Designing a minibinder against an Activator of Hsp90 ATPase homologue domain

How can a small helical protein settle onto a surface that mixes oily rings, charged side chains and loops with exposed backbone? Covering hydrophobic groups releases water, but covering polar groups takes away their hydrogen-bond partners. This is the problem posed by the Activator of Hsp90 ATPase homologue 1/2-like C-terminal domain-containing protein from Paremcibacter congregatus. All structures and binding effects here are computed, and none is measured.

Target sequence: MTEIANDIDPILKSVVIDKSPDAVFRFFVDHMSEWWPLEESCDATDNKPLARIVFPREIGQEIRGEYADGTGFVIGRLRHFEEPRRILFTWHWGWEPTEATEVEVSFTAEGSATRLDLVHRGWEKLGARGPKERRDHEGGWDLIIGELFRAWCAAKK

Starting binder, 75 residues: MSERLRRNLERIEERFPEDREDLREAVEEVREAAERGEVSEEFERSVTLKLFEGFNTADEMVRFLVFLLEREARQ

Predicted structure:
């Protein structure tokens, strides 16, 4: 018997960064290889660390992870790019593209600061894997966005 | 042991509920090292990111945990 497919709540993360939306947007998109924990991001087979992430600025282009040995993989694909307010991209890091989820990141001015809101949704598209993948990704976003990106931005002049 | 690592070790155990002695031993070795204060922040981040980035099999997870323990010992 197939479990009744229910909507699975999206992951919602929100952080306030004391920089303008223009700056936070650029930090996110153009400096991802600087704040992403590359050395701790290892491939599934050989445990080799990620060397860089290439984030595009053109809708339809791939977000790619690359290793030092010249191999790489597709993380997702850019679907919306509205600088400096909003980006939307698919997320299928290590999955089949037909199993993609979606990540939306919004940058809203709050005085001189920015509220960054991350929404990761579409977990029901993964069927029985959805709840487990959501749970595993929630901790990752806490680390990556909630701790590392925020601290990296705070260190900028 | 940090709360983040504790939860992640539990998630690893939940993801592979079939009884695999090698996986259980690897997880227990990590747990013991962490309780002794012998794991770095880099170790803890690597575990978090492996769950985030994904893996397919218990064999991959065992190799990963062994890899991390060996790396930690070299530091």
């Amino acid at each position: 018997m197939t479990e009744i497919a229910n909507d699975i709540d999206p992951i919602l993360k929100s952080v306030v960064i004391d920089k303008s939306p223009d700056a936070v947007f650029r930090f996110f998109v153009d400096h991802m290889s600087e704040w992403w924990p590359l050395e701790e991001s290892c491939d599934a087979t050989d445990n080799k660390p990620l060397a860089r992430i290439v984030f595009p600025r053109e809708i339809g282009q791939e977000i790619r992870g690359e290793y030092a040995d010249g191999t790489g993989f597709v993380i997702g694909r850019l679907r919306h790019f509205e600088e400096p307010r909003r980006i939307l991209f698919t997320w299928h890091w290590g999955w089949e593209p037909t199993e993609a989820t979606e990540v939306e990141v919004s940058f809203t001015a709050e005085g001189s600061a920015t509220r960054l809101d991350l929404v990761h949704r579409g977990w029901e598209k993964l069927g029985a894997r959805g709840p487990k993948e959501r749970r595993d990704h929630e901790g990752g976003w806490d680390l990556i966005i909630g701790e590392l990106f925020r601290a990296w931005c705070a260190a900028k002049k | 042991m940090s709360e983040r690592l504790r939860r992640n070790l539990e998630r690893i155990e939940e993801r592979f509920p079939e009884d695999r002695e090698d996986l259980r031993e690897a997880v227990e070795e990590v747990r013991e090292a962490a309780e002794r204060g012998e794991v770095s922040e880099e170790f803890e981040r690597s575990v978090t990111l492996k769950l985030f980035e994904g893996f397919n099999t218990a064999d991959e997870m065992v190799r990963f945990l062994v890899f991390l323990l060996e790396r930690e010992a070299r530091q």

Each trial mutates the reference, the best binder so far, and only a variant that ranks better is carried forward.

Trial 1. Problem: What follows from E to P at position 53, at the end of the binder's third helix? Solution: It is predicted to impair binding severely, and no reliable pose emerges. E53 hydrogen-bonds to target S41 and rests against target W93. Proline cannot make that side-chain bond and may also distort the helix end.

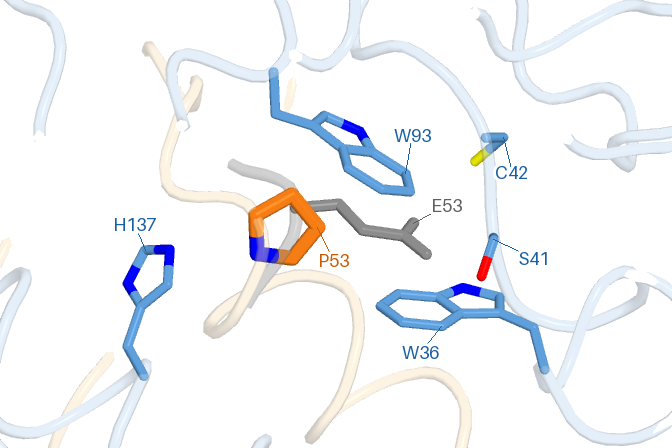
E to P at position 53 near target S41 and W93, with the old side chain gray, the new one orange and target residues blue. Here and below, any dashes link polar atoms that lie close in one sampled model; the text follows the consensus of the predictions, so the two can differ.

Trial 2. Problem: How does L to M at position 49, in the third helix, fare? Solution: Predicted binding is about unchanged. Methionine keeps leucine's contacts with target P37, E40 and I144 and trades L143 for W36, while binder K50 loses a hydrogen bond. One flexible hydrophobic chain seems able to stand in for the other.

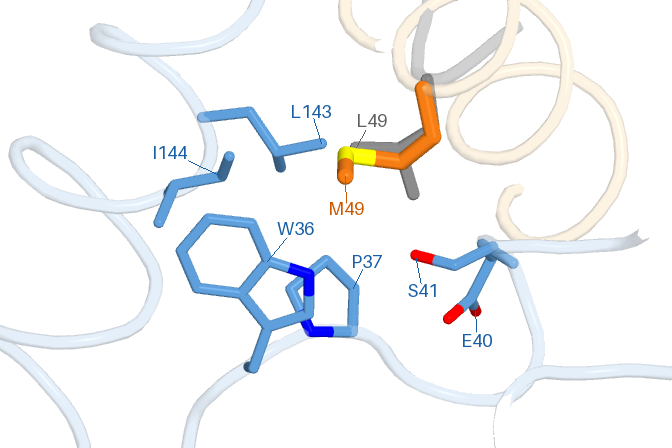
L to M at position 49, with target W36, P37, L143 and I144.

Trial 3. Problem: What about R to L at position 45 together with F to Y at position 52, both in the third helix? Solution: The pair ranks far worse, with no trustworthy pose. Leucine cannot form R45's salt bridge to target E40. Tyrosine adds a hydroxyl where F52 nestles among target W36, W91, W141 and I144. Either mutation could be responsible.

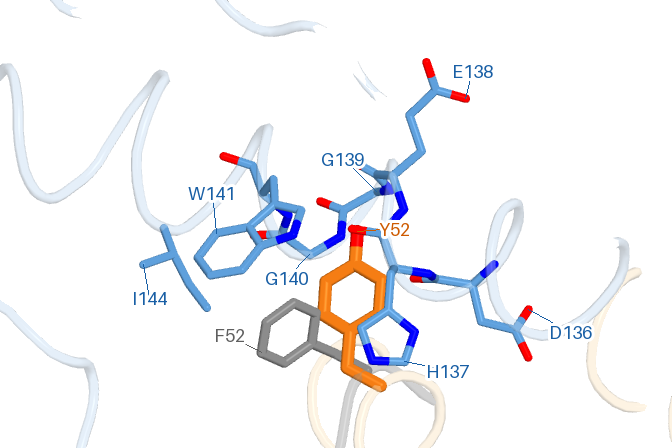
F to Y at position 52, overlaid on the earlier pose, near target H137, G140, W141 and I144.

Trial 4. Problem: The same helix takes S to A at position 46 and E to Q at position 53; what results? Solution: The modelled interaction gets stronger, and this variant becomes the reference. A46 lies against target E40, as serine did. Q53 stays on target W93 and swaps the bond to target S41 for hydrogen bonds with the C42 backbone and, through its own backbone, with W95. Alanine favors helices, and an amide can donate to a carbonyl where glutamate cannot, but the credit cannot be divided.

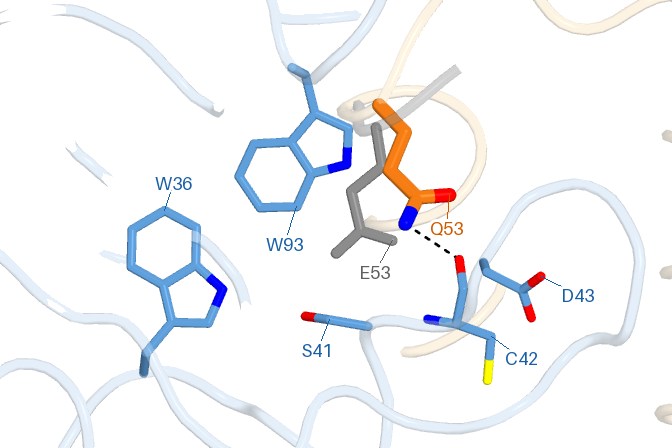
E to Q at position 53, with target S41, C42 and W93.

Trial 5. Problem: What does E to F at position 42, early in the third helix, do? Solution: It is predicted to improve binding and joins the reference. Glutamate only grazes target E40, whereas the ring lies against both E39 and E40, and binder Q53 regains its bond to target S41. Removing a negative charge beside these acids probably helps, as may the added packing.

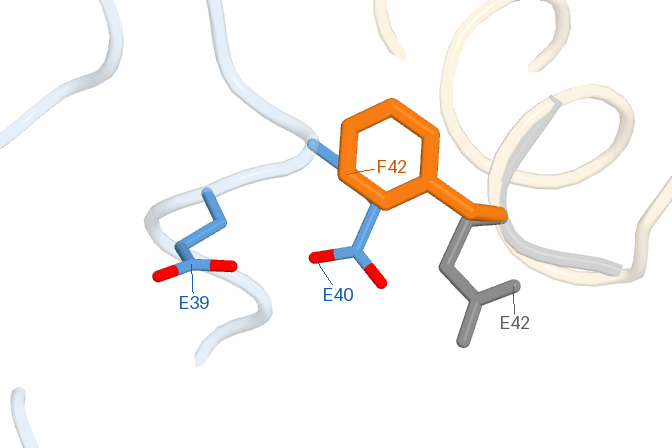
E to F at position 42, beside target E39 and E40.

Trial 6. Problem: How does F to I at position 67, in the fourth helix, compare? Solution: The variant is predicted to bind more weakly. The ring rests on target N47, which the shorter isoleucine hardly reaches, and binder K50 loses its bond to the target D43 backbone. Reach appears to matter here.

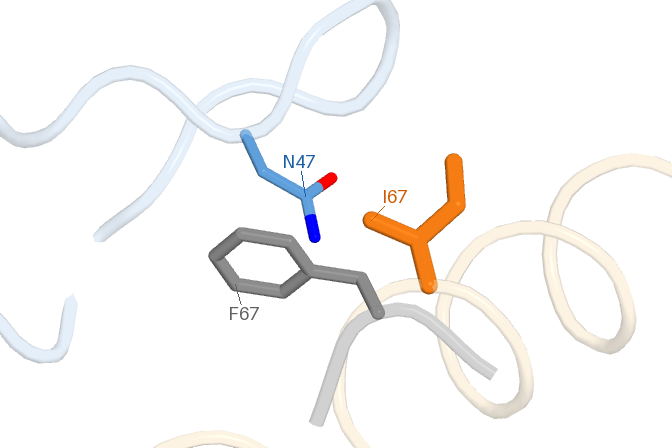
F to I at position 67, beside target N47.

Trial 7. Problem: What comes of F to L at position 55, in the loop after the third helix? Solution: It ranks about level with the reference. Phenylalanine has no lasting contact, while leucine touches target R129 and E133. However, binder R15 loses its salt bridge to target E133, and binder Q53 its bond to target S41, so gains and losses may cancel.

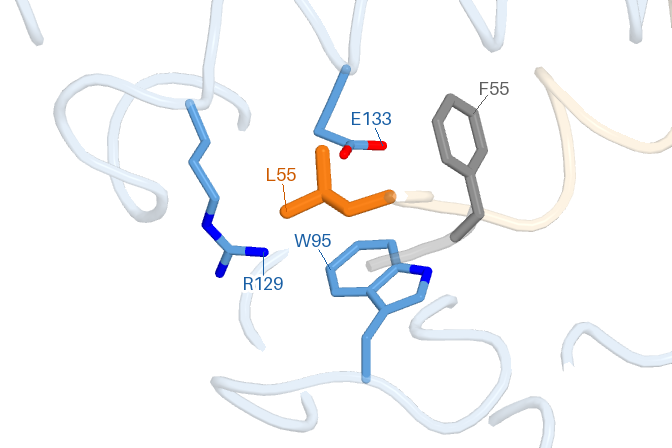
F to L at position 55, with target W95, R129 and E133.

Trial 8. Problem: How does the third helix respond to L to F at position 49 with L to H at position 51? Solution: The variant is predicted to bind far worse, and its placement is uncertain. A rigid ring may crowd the space L49 fills by target P37 and I144, or histidine may fit poorly where L51 meets target D136. The trial cannot separate the two.

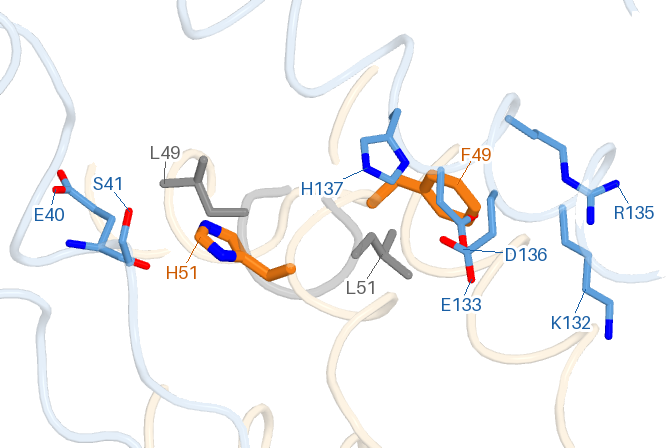
L to F at position 49 and L to H at position 51, overlaid on the earlier pose, near target E40, S41, D136 and H137.

Trial 9. Problem: What is the effect of T to S at position 48, in the middle of that helix? Solution: The modelled interaction gets weaker. Threonine sits against target L143, and serine scarcely touches it. The missing methyl group probably supplies a useful hydrophobic contact.

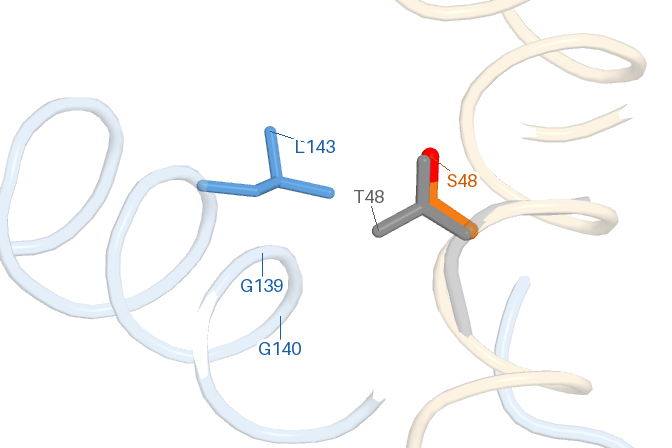
T to S at position 48, near target G139, G140 and L143.

Trial 10. Problem: What happens with A to K at position 46 plus F to N at position 64, in the fourth helix? Solution: Together they are predicted to impair binding greatly. K46 leans on target E40, and N64 replaces ring packing on target N47 with hydrogen bonds to N47 and the A44 backbone. Binder L49 leaves target L143, and binder Q53 loses its bond to target S41. The new bonds may not repay the lost packing, though neither mutation is tested alone.

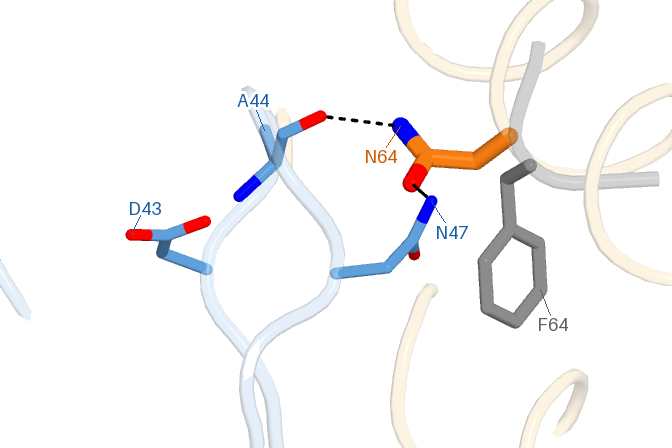
F to N at position 64, with target D43, A44 and N47.

Trial 11. Problem: How does G to L at position 54, just past the third helix, turn out? Solution: It ranks worse. Leucine reaches target H92, W95, E133 and H137, where glycine makes little contact, but binder K50 and Q53 lose their bonds to target D43 and S41. The bulk may displace the binder, or the turn may need glycine's flexibility.

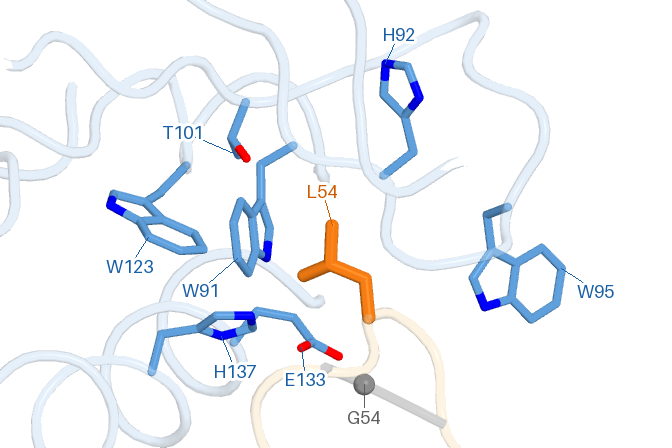
G to L at position 54, with the old binder overlaid on the new pose, near target H92, W95, E133 and H137.

Trial 12. Problem: What does R to S at position 15, in the first helix, bring? Solution: This variant is predicted to bind more tightly and becomes the reference. Serine merely brushes target K132, so arginine's salt bridges to target E133 and D136 vanish, as does binder E14's to target R135. Meanwhile, binder K50 gains a bond to the target C42 backbone, and binder F64 settles on C42. Releasing one edge may let the other seat better.

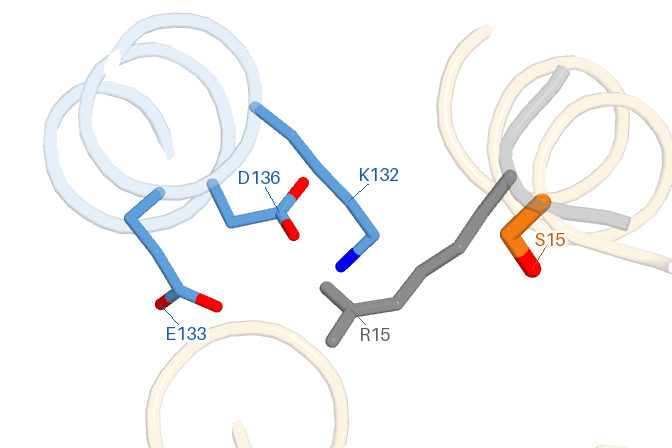
R to S at position 15, with target K132, E133 and D136.

Trial 13. Problem: And L to Y at position 51, in the third helix? Solution: The modelled interaction gets much weaker. Both residues lie against target D136, but binder K50 loses its bond to target C42, and binder E60 leaves target A44. The larger ring may shift the helix, although these contacts hardly explain so large a drop.

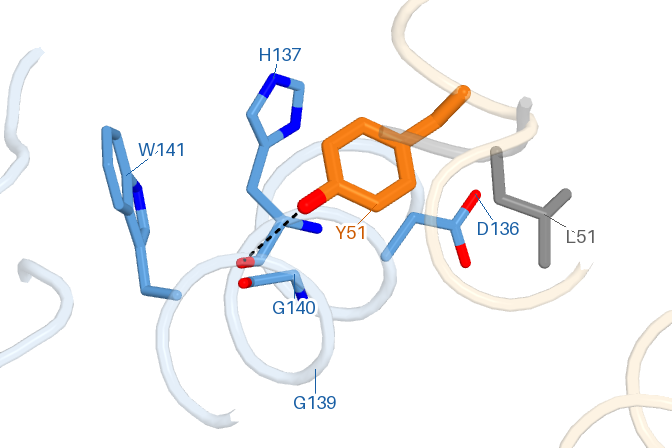
L to Y at position 51, near target D136, H137 and G140.

Trial 14. Problem: What does K to R at position 50, in the same helix, change? Solution: Predicted binding stays much the same. Arginine keeps the bond to the target C42 backbone and the contact with A44, while dropping the bond to D43. Either long, positive donor seems to suit this loop.

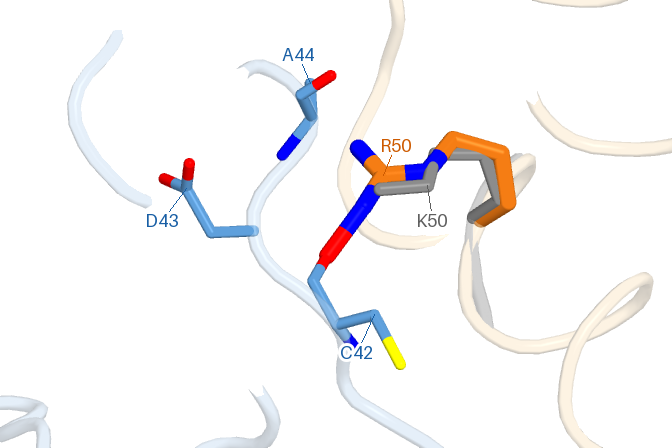
K to R at position 50, with target C42, D43 and A44.

Trial 15. Problem: Where does F to H at position 52 leave the design? Solution: It is predicted to bind far more weakly. Histidine keeps most of the ring's contacts and the backbone bond to target H137, but no longer reaches target W36, and binder K50 loses its bond to target C42. A smaller, polar ring probably suits this hydrophobic pocket poorly.

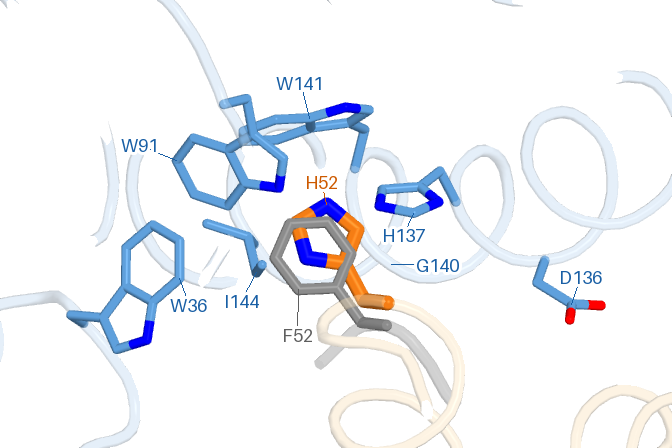
F to H at position 52, among target W36, W91, H137, W141 and I144.

Trial 16. Problem: What follows from R to M at position 45? Solution: The variant ranks far worse. Methionine still lies against target E40 and L143, but the salt bridge to E40 is gone. With packing retained, the charge looks like the essential feature, which fits the result of trial 3.

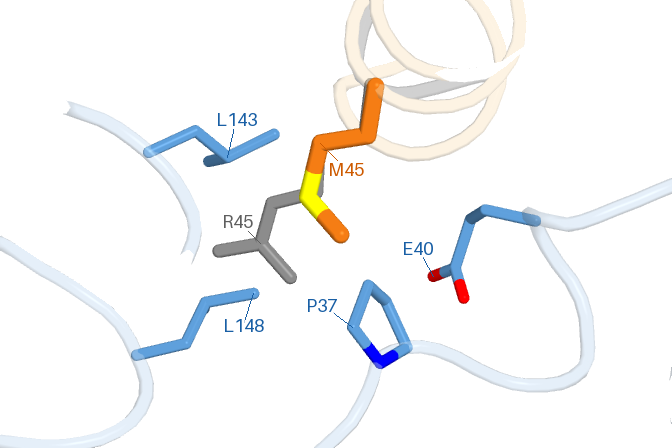
R to M at position 45, with target P37, E40 and L143.

Trial 17. Problem: How does A to R at position 46 fare? Solution: It is predicted to bind worse. Like alanine, arginine touches target E40, and it adds contact with target C42 and a salt bridge to target D46. Yet binder R45 switches from target E40 to E147, binder L49 leaves target I144, and binder K50 loses its bond to target C42. A long chain here seems to disturb its neighbors, consistent with trial 10.

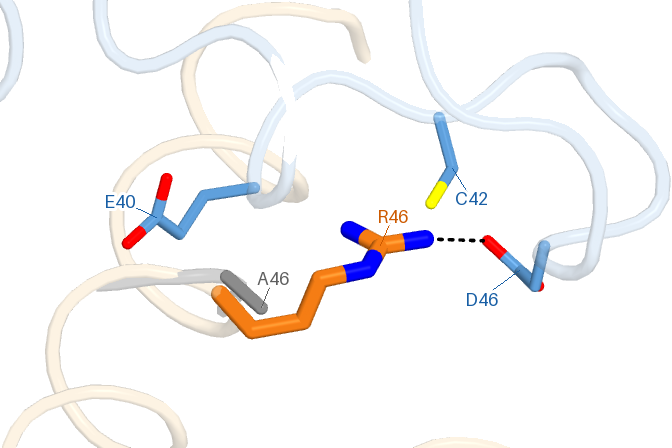
A to R at position 46, with target E40, C42 and D46.

Trial 18. Problem: What is the result of N to D at position 56, in the loop before the fourth helix? Solution: The modelled interaction weakens. Asparagine rests on target W95, while aspartate holds no lasting contact, and binder K50 loses its bond to target C42. A carboxylate probably prefers water to the face of a tryptophan.

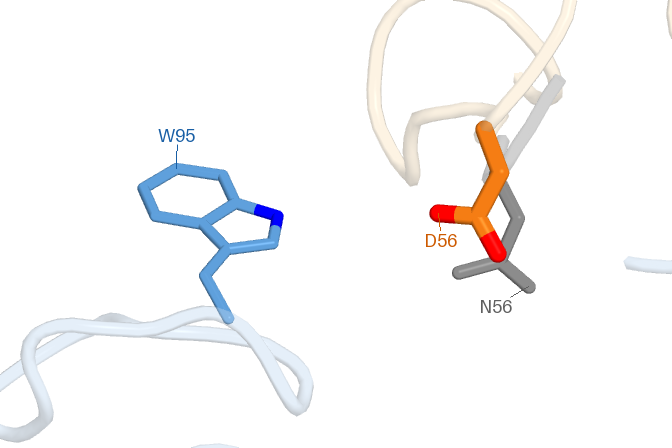
N to D at position 56, beside target W95.

The best design overall is the reference from trial 12, carrying F42, A46, Q53 and S15. It ranks far better than the start, and its interface is predicted with confidence.

Final binder: MSERLRRNLERIEESFPEDREDLREAVEEVREAAERGEVSEFFERAVTLKLFQGFNTADEMVRFLVFLLEREARQ

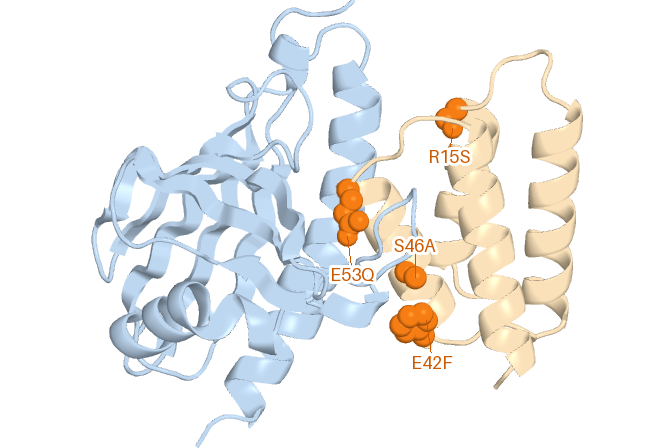
The final complex, with the target pale blue, the binder pale orange and side chains that differ from the start as orange spheres.

The predictions favor an interface carried by the binder's third helix. It needs phenylalanine at position 52 in the target's tryptophan-lined pocket, arginine at 45 paired with target E40, and modest hydrophobic groups around them: threonine at 48, leucine or methionine at 49, and leucine at 51. Lysine or arginine at 50 and glutamine at 53 offer hydrogen bonds to the target backbone around C42, though glutamine's benefit is seen only together with alanine at 46.

At the binder's edges, the models favor phenylalanine at 42 and 67, serine at 15 and neutral asparagine at 56, and they retain phenylalanine at 64. They disfavor polar rings at 52, proline at 53, loss of charge at 45, acids at 42 or 56, and added bulk at 46, 51 or 54. Extra contacts and salt bridges are not predicted to help when they come at the expense of the central helix's fit.